# Point mutations in a nanobody against a WD40 domain-containing protein

The binder covered a surface made of several strands and their adjoining loops, where exposed hydrophobic side chains lay among basic ones. The target was a rosid sequence, possibly a single domain, from an anaphase-promoting complex subunit 4 WD40 domain-containing protein, and the binder was a 119-residue nanobody (VHH). All structures and binding outcomes described here were predicted by computer, and none was measured.

Target sequence: MIVPKMSPPKAGHGWDVESVDWHPTKALLVSGGKDSLIKLWDAKSGRELCSIHGHKNVVLCVKWNQNGNWVLTASKDQIIKLYDIRAMKELQSFRGHQKDVTC

Starting nanobody sequence: QVKLQESGGGLVQPGGSLRLSCASSVPITRFLRMGWYRQAPGKQRELVAGILISGLTDYADSVKGRFTISRDDAKNTVFLQMNSLTTEDTAVYYCNARTGFYSSDPSYWGQGTQVTVSS

Modelled complex:
């Protein structure tokens, strides 16, 4: 099961989820989907906490780093982004080829 | 109407401790992130500590190990425990609450509480 329990999608994300990852220590999920959005979720309630509009095409992969402070995202828009979720900031953007983006 | 009220500031000697409180007029579970910022005279306002609704915390390097942010959802309050204070911690401390990821999302500020560390 890619996503254990999600609220009904408001922006079309929940049904077309391409990638999801559990935070290593908190009840927090990150997801990315075909609507080009990155979303954070409260895993206990299933509540959507926020949407991040960082990409212009399908978000193929989302992944927490080992300590859970950062999220790496990759998209068909040929951009990889690094987000600092604690500070709620985009740290870096990298341009890569579409085939270099894998989950 | 969201109101944030800070309390607990004051004058303390170096090495001392203070506990700041930020009481919210609405449930703090409505905010994605709450945090403490400080502004010393002649300096820009800087982040001190933040806490997401999930409990994930963030600290400025200058306060790590000395300051602890926490939240009590039942009391609609966020706290900042400040230990081992130095004169460099002297500032007005502001509570902030944000509803979303972007700076354009609604956010709220308290009026500030003065912390003065002096011998």
């Amino acid at each position: 099961m890619i996503v254990p329990k999600m609220s009904p999608p408001k922006a079309g994300h929940g049904w077309d989820v391409e990638s999801v990852d559990w935070h290593p220590t908190k009840a927090l999920l990150v997801s990315g989907g075909k609507d080009s959005l990155i979303k954070l979720w409260d895993a206990k309630s299933g509540r959507e906490l926020c949407s991040i509009h960082g990409h212009k095409n399908v978000v193929l992969c989302v992944k927490w780093n080992q300590n859970g402070n950062w999220v790496l995202t990759a998209s068909k828009d040929q951009i990889i982004k690094l987000y600092d979720i604690r500070a709620m900031k985009e740290l870096q953007s990298f341009r890569g080829h579409q085939k270099d983006v894998t989950c | 109407q969201v109101k944030l009220q800070e309390s607990g500031g004051g004058l303390v000697q170096p090495g001392g401790s203070l506990r700041l409180s930020c009481a919210s007029s609405v449930p703090i579970t409505r905010f994605l992130r709450m945090g403490w910022y400080r502004q010393a005279p002649g300096k820009q306002r800087e982040l001190v500590a933040g806490i997401l609704i999930s409990g994930l915390t963030d600290y400025a390097d200058s306060v790590k190990g000395r300051f602890t942010i926490s939240r009590d959802d039942a009391k609609n309050t966020v706290f900042l425990q400040m230990n081992s204070l130095t004169t460099e911690d002297t500032a007005v401390y502001y509570c902030n609450a944000r509803t979303g990821f972007y700076s354009s999302d609604p956010s709220y500020w308290g009026q500030g509480t003065q912390v003065t560390v002096s011998s």

Residues were numbered sequentially along each chain, without an antibody numbering scheme. At the outset, the nanobody's CDR1 met target residues Arg47, Leu49, Cys50, Arg86 and Met88. CDR2 lay against Leu28, Leu49, Ile85 and Arg86, while CDR3 reached Ile52, His53, Tyr83, Met88 and Lys89. Each mutant carried one nanobody mutation and was compared with the running best, initially the starting design.

## I53S

For binding to the target, I53S was predicted to be strongly detrimental. Ile53 in CDR2 had rested against the target's Leu49, and the serine mutant could not be placed with confidence. A small hydroxyl side chain was probably a poor replacement in this hydrophobic pairing. Ile53 was kept.

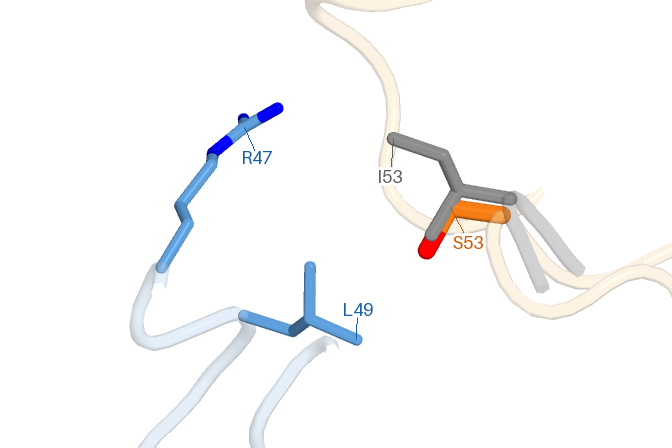
I53S overlaid on the earlier pose near Arg47 and Leu49, with the old side chain gray, the new one orange and target residues blue. Each close-up shows one of several predicted models, with close polar atoms joined by dashes; the text follows the consensus of the predictions, so the two can differ.

## T29S

With T29S, the computed affinity stayed about where it was. Both threonine and serine at this CDR1 position formed a backbone hydrogen bond to the target's Arg47, which suggested that the threonine methyl group mattered little. The running best retained Thr29.

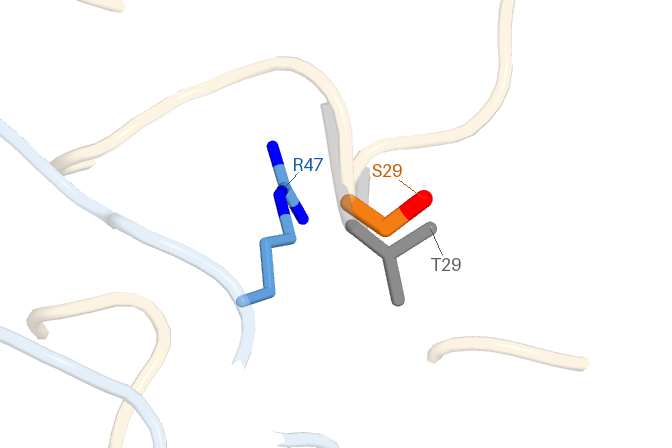
T29S beside target Arg47.

## D58E

Our model suggested that D58E greatly hindered recognition of the target. Asp58 in CDR2 had contacted the target's Arg86, whereas the mutant yielded no reliable complex. Because glutamate preserves the negative charge, its extra length was the likelier problem. The mutation was discarded.

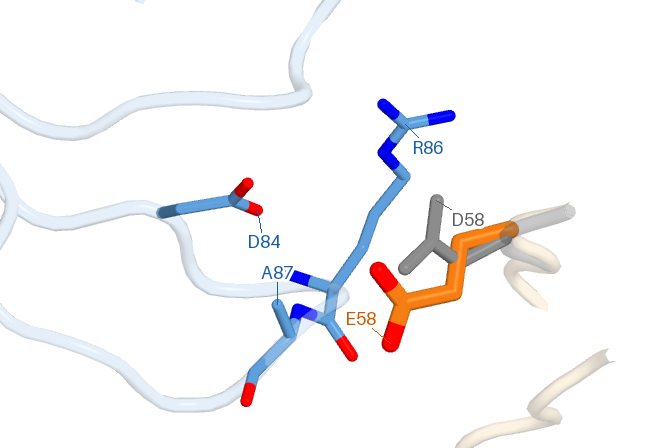
D58E overlaid on the earlier pose near target Asp84, Arg86 and Ala87.

## L56N

When the binder carried L56N, its predicted affinity fell. Leu56 in CDR2 had lain against the target's Arg86, and the binding mode with asparagine was uncertain. Leucine may have suited the aliphatic stem of the arginine better than a polar amide did. Leu56 remained.

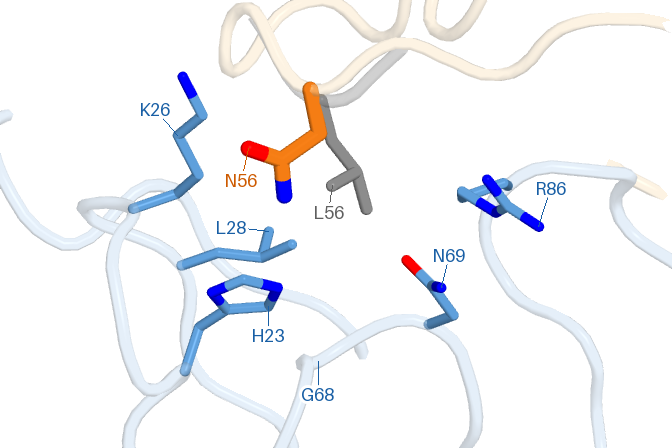
L56N overlaid on the earlier pose near target His23, Lys26, Leu28 and Arg86.

## S54W

S54W was computed to be highly detrimental to binding. Ser54 in CDR2 had touched the target's Leu28, but no convincing arrangement emerged for the mutant. Although tryptophan is hydrophobic, its rigid indole was perhaps too bulky for this space. It was not adopted.

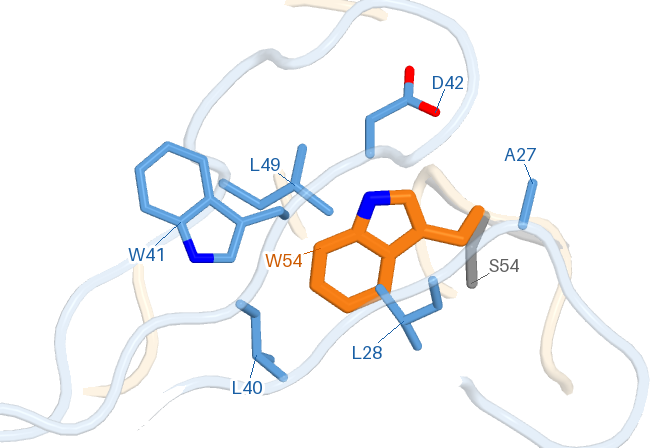
S54W overlaid on the earlier pose near target Leu28, Trp41 and Leu49.

## D58Q

With D58Q, the modelled affinity dropped sharply. The contact between the binder's Asp58 and the target's Arg86 again gave way to an unreliable complex. Glutamine and glutamate are both a methylene longer than aspartate and fared poorly regardless of charge, pointing to a need for a short side chain. Asp58 stayed.

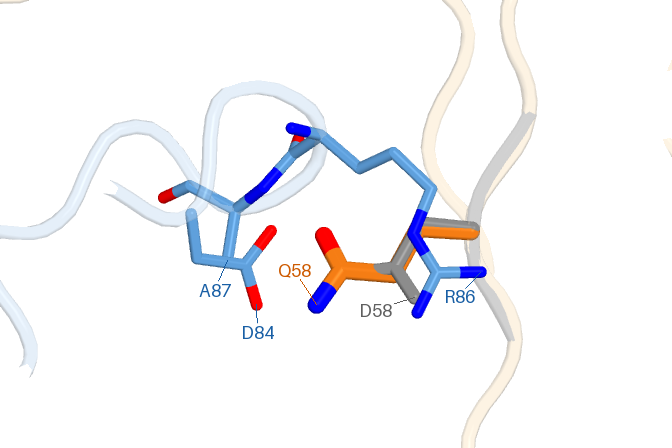
D58Q overlaid on the earlier pose near target Asp84, Arg86 and Ala87.

## T57S

The model indicated that T57S hindered recognition. Thr57 in CDR2 had only grazed the target's Arg86, yet the mutant's placement was doubtful. So marginal a contact did not explain the result, although the branched threonine may have helped shape the loop. Thr57 was retained.

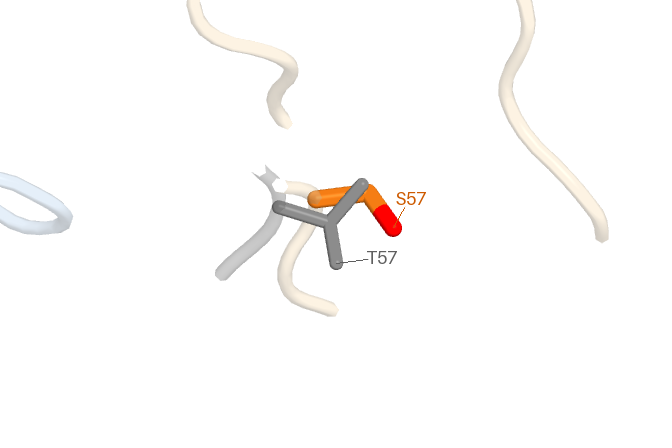
T57S, with no target residue near enough to be drawn.

## Y102E

When the binder carried Y102E, its predicted affinity rose. Tyr102 in CDR3 had leaned on the target's Ile52 and hydrogen-bonded to the backbone of His53. Glutamate gave up the Ile52 contact but kept the backbone bond, while also lying against His53 and hydrogen-bonding to its side chain. A carboxylate is a good partner for an imidazole, which plausibly accounted for the gain. This mutant became the running best.

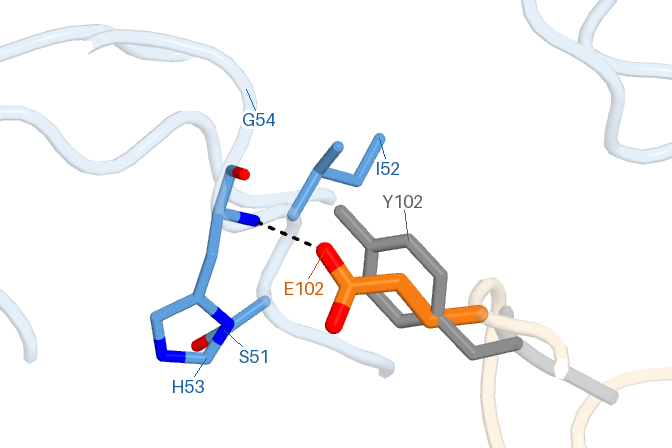
Y102E beside target Ser51, Ile52, His53 and Gly54.

## L32P

For binding, L32P was predicted to be severely detrimental. In the running best, Leu32 of CDR1 sat against the target's Cys50 and Met88; with proline, the complex could not be modelled reliably. Proline probably shortened the hydrophobic reach and may also have distorted the loop. Leu32 was kept.

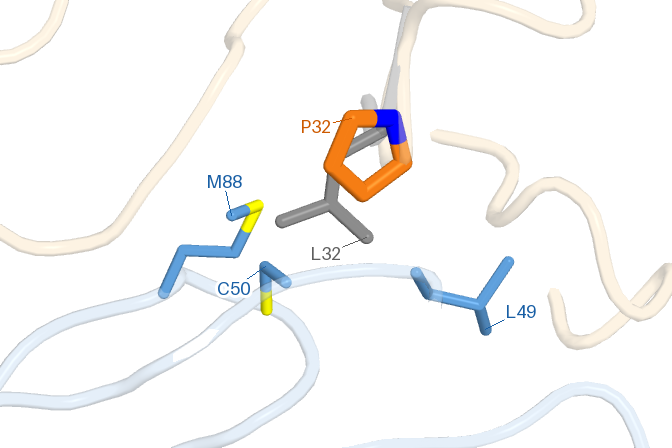
L32P beside target Leu49, Cys50 and Met88.

## F101Y

With F101Y, the computed affinity fell steeply. Phe101 in CDR3 had nestled among the target's Ile52, Tyr83, Ile85, Met88 and Lys89, and the mutant had no well-defined binding mode. Tyrosine adds only a hydroxyl, so this largely nonpolar pocket seemed to lack either room or a polar partner for it. Phe101 remained.

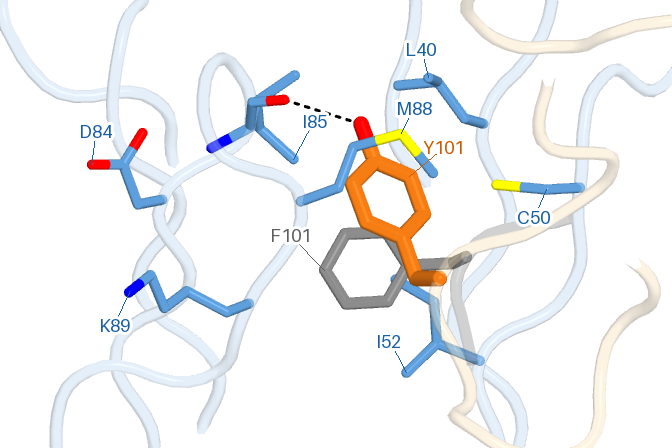
F101Y among target Cys50, Ile52, Ile85, Met88 and Lys89.

## R33N

Our model suggested that R33N impaired recognition. Arg33 in CDR1 had hydrogen-bonded to the backbone of the target's Arg86 and contacted Met88. Asparagine preserved only the Met88 contact, and its small amide may have covered the methionine too poorly to offset the lost bond. The mutation was set aside.

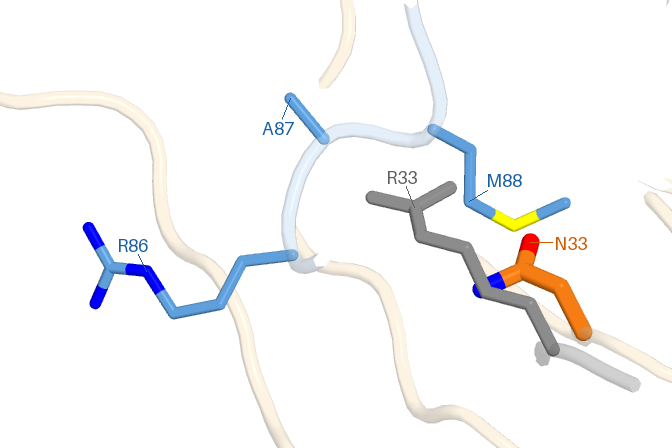
R33N beside target Arg86, Ala87 and Met88.

## R98T

When the binder carried R98T, its expected affinity fell markedly. Arg98 in CDR3 had rested on the target's Met88, which threonine scarcely reached. The long arginine side chain thus appeared to be useful as a cover for the methionine. Arg98 was retained.

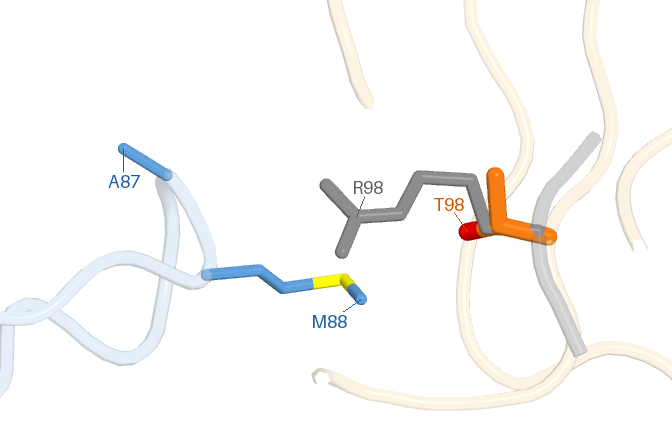
R98T beside target Ala87 and Met88.

## R33I

R33I was predicted to be very detrimental to binding. The binder's Arg33 had engaged the target's Arg86 backbone and Met88, whereas the isoleucine mutant found no dependable placement. A branched, purely nonpolar side chain may have fitted badly beside the polar backbone. The running best was unchanged.

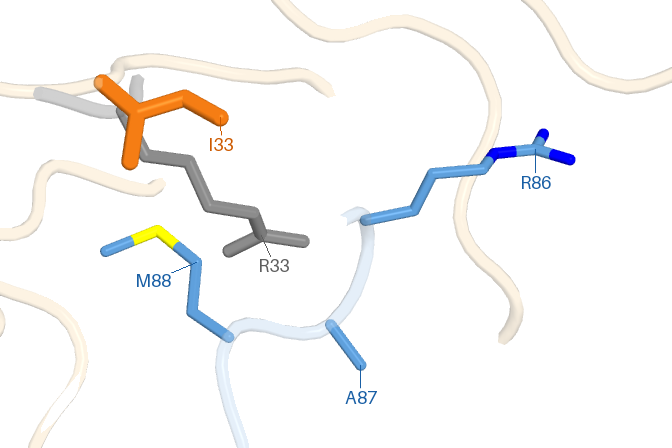
R33I beside target Arg86, Ala87 and Met88.

## S54I

With S54I, the modelled affinity rose. Like serine, isoleucine contacted the target's Leu28, but it presumably offered a better hydrophobic match without the bulk of tryptophan. Elsewhere, the binder's Glu102 gained a contact with the target's Ile52, which may also have contributed. The mutant, carrying Y102E and S54I, became the running best.

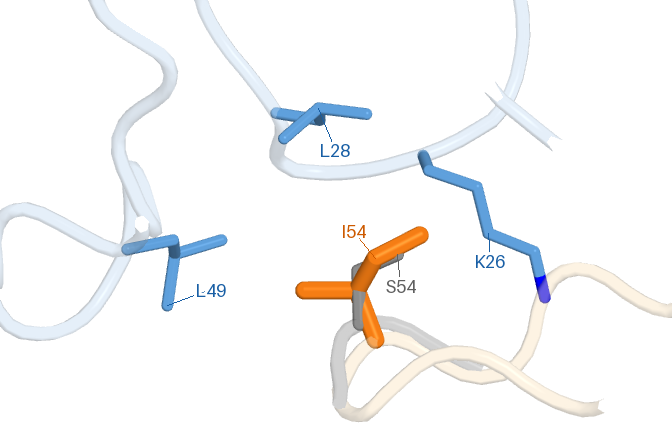
S54I beside target Lys26, Leu28 and Leu49.

## R33L

The model suggested that R33L strongly hindered recognition. In place of the binder's Arg33 contacts with the target's Arg86 backbone and Met88, leucine left the complex poorly defined. Together with R33I, this implied that hydrophobicity alone did not suit the position, despite the nearby methionine. Leucine was not adopted.

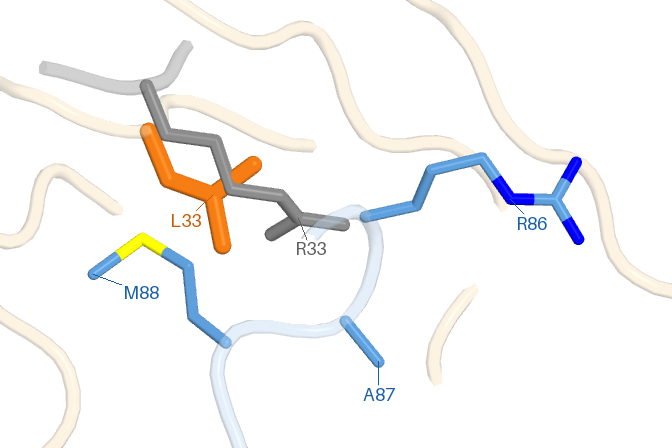
R33L beside target Arg86, Ala87 and Met88.

## R33H

When the binder carried R33H, its predicted affinity rose. Histidine kept arginine's contact with the target's Met88 but lost the hydrogen bond to the Arg86 backbone, and the binder's Leu52 also ceased to touch Arg86. These losses did not explain the gain. Possibly the flat, polar ring covered methionine better than asparagine did while suiting the neighboring backbone better than leucine or isoleucine. This mutant became the running best.

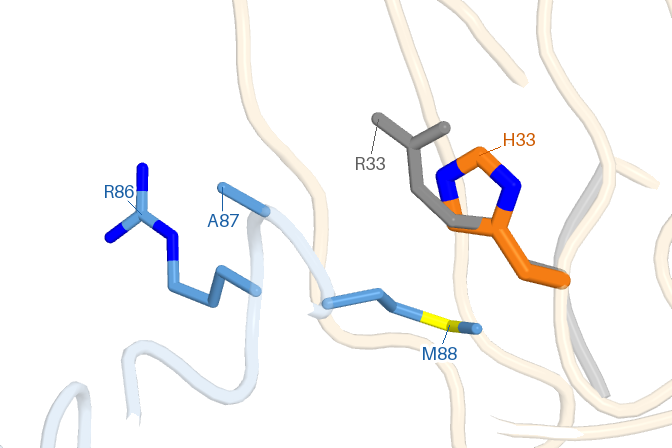
R33H beside target Arg86, Ala87 and Met88.

## The resulting design

The best design overall combined Y102E, S54I and R33H. It was predicted to bind far better than the starting nanobody, and its interface was modelled with confidence.

Final nanobody sequence: QVKLQESGGGLVQPGGSLRLSCASSVPITRFLHMGWYRQAPGKQRELVAGILIIGLTDYADSVKGRFTISRDDAKNTVFLQMNSLTTEDTAVYYCNARTGFESSDPSYWGQGTQVTVSS

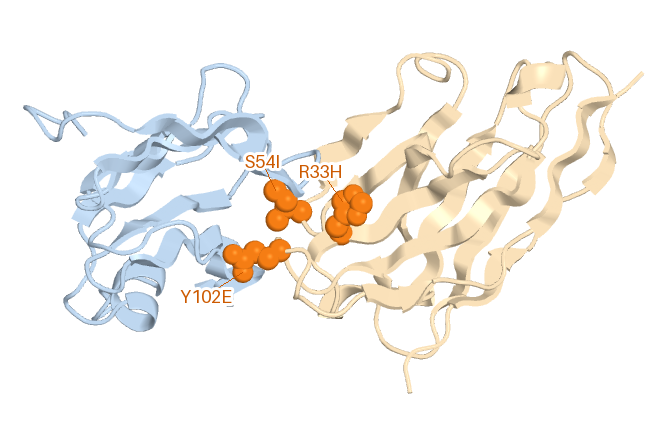
The whole final complex, with the target pale blue, the binder pale orange and side chains differing from the start as orange spheres.

## What the predictions favored

The target's Met88 was central, surrounded by binder residues Leu32, His33, Leu52, Arg98 and Phe101. Here the predictions favored leucine at binder position 32, a polar aromatic ring at 33, a long side chain at 98 and an unsubstituted phenyl ring at 101. The target's Leu49 and Leu28 were best served by medium-sized aliphatic residues, Ile53 and Ile54 of the binder. Around the target's Arg86, the preferred binder residues were a nonpolar Leu56, a short Asp58 and Thr57, which made a backbone hydrogen bond in the final complex. The target's His53 favored a hydrogen-bonding carboxylate at binder position 102, while position 29 accepted threonine or serine.

The binder changes to avoid were proline at 32, asparagine or branched aliphatic residues at 33, smaller polar replacements at 53, 56, 57 and 98, tryptophan at 54, a longer side chain at 58 and an added hydroxyl at 101.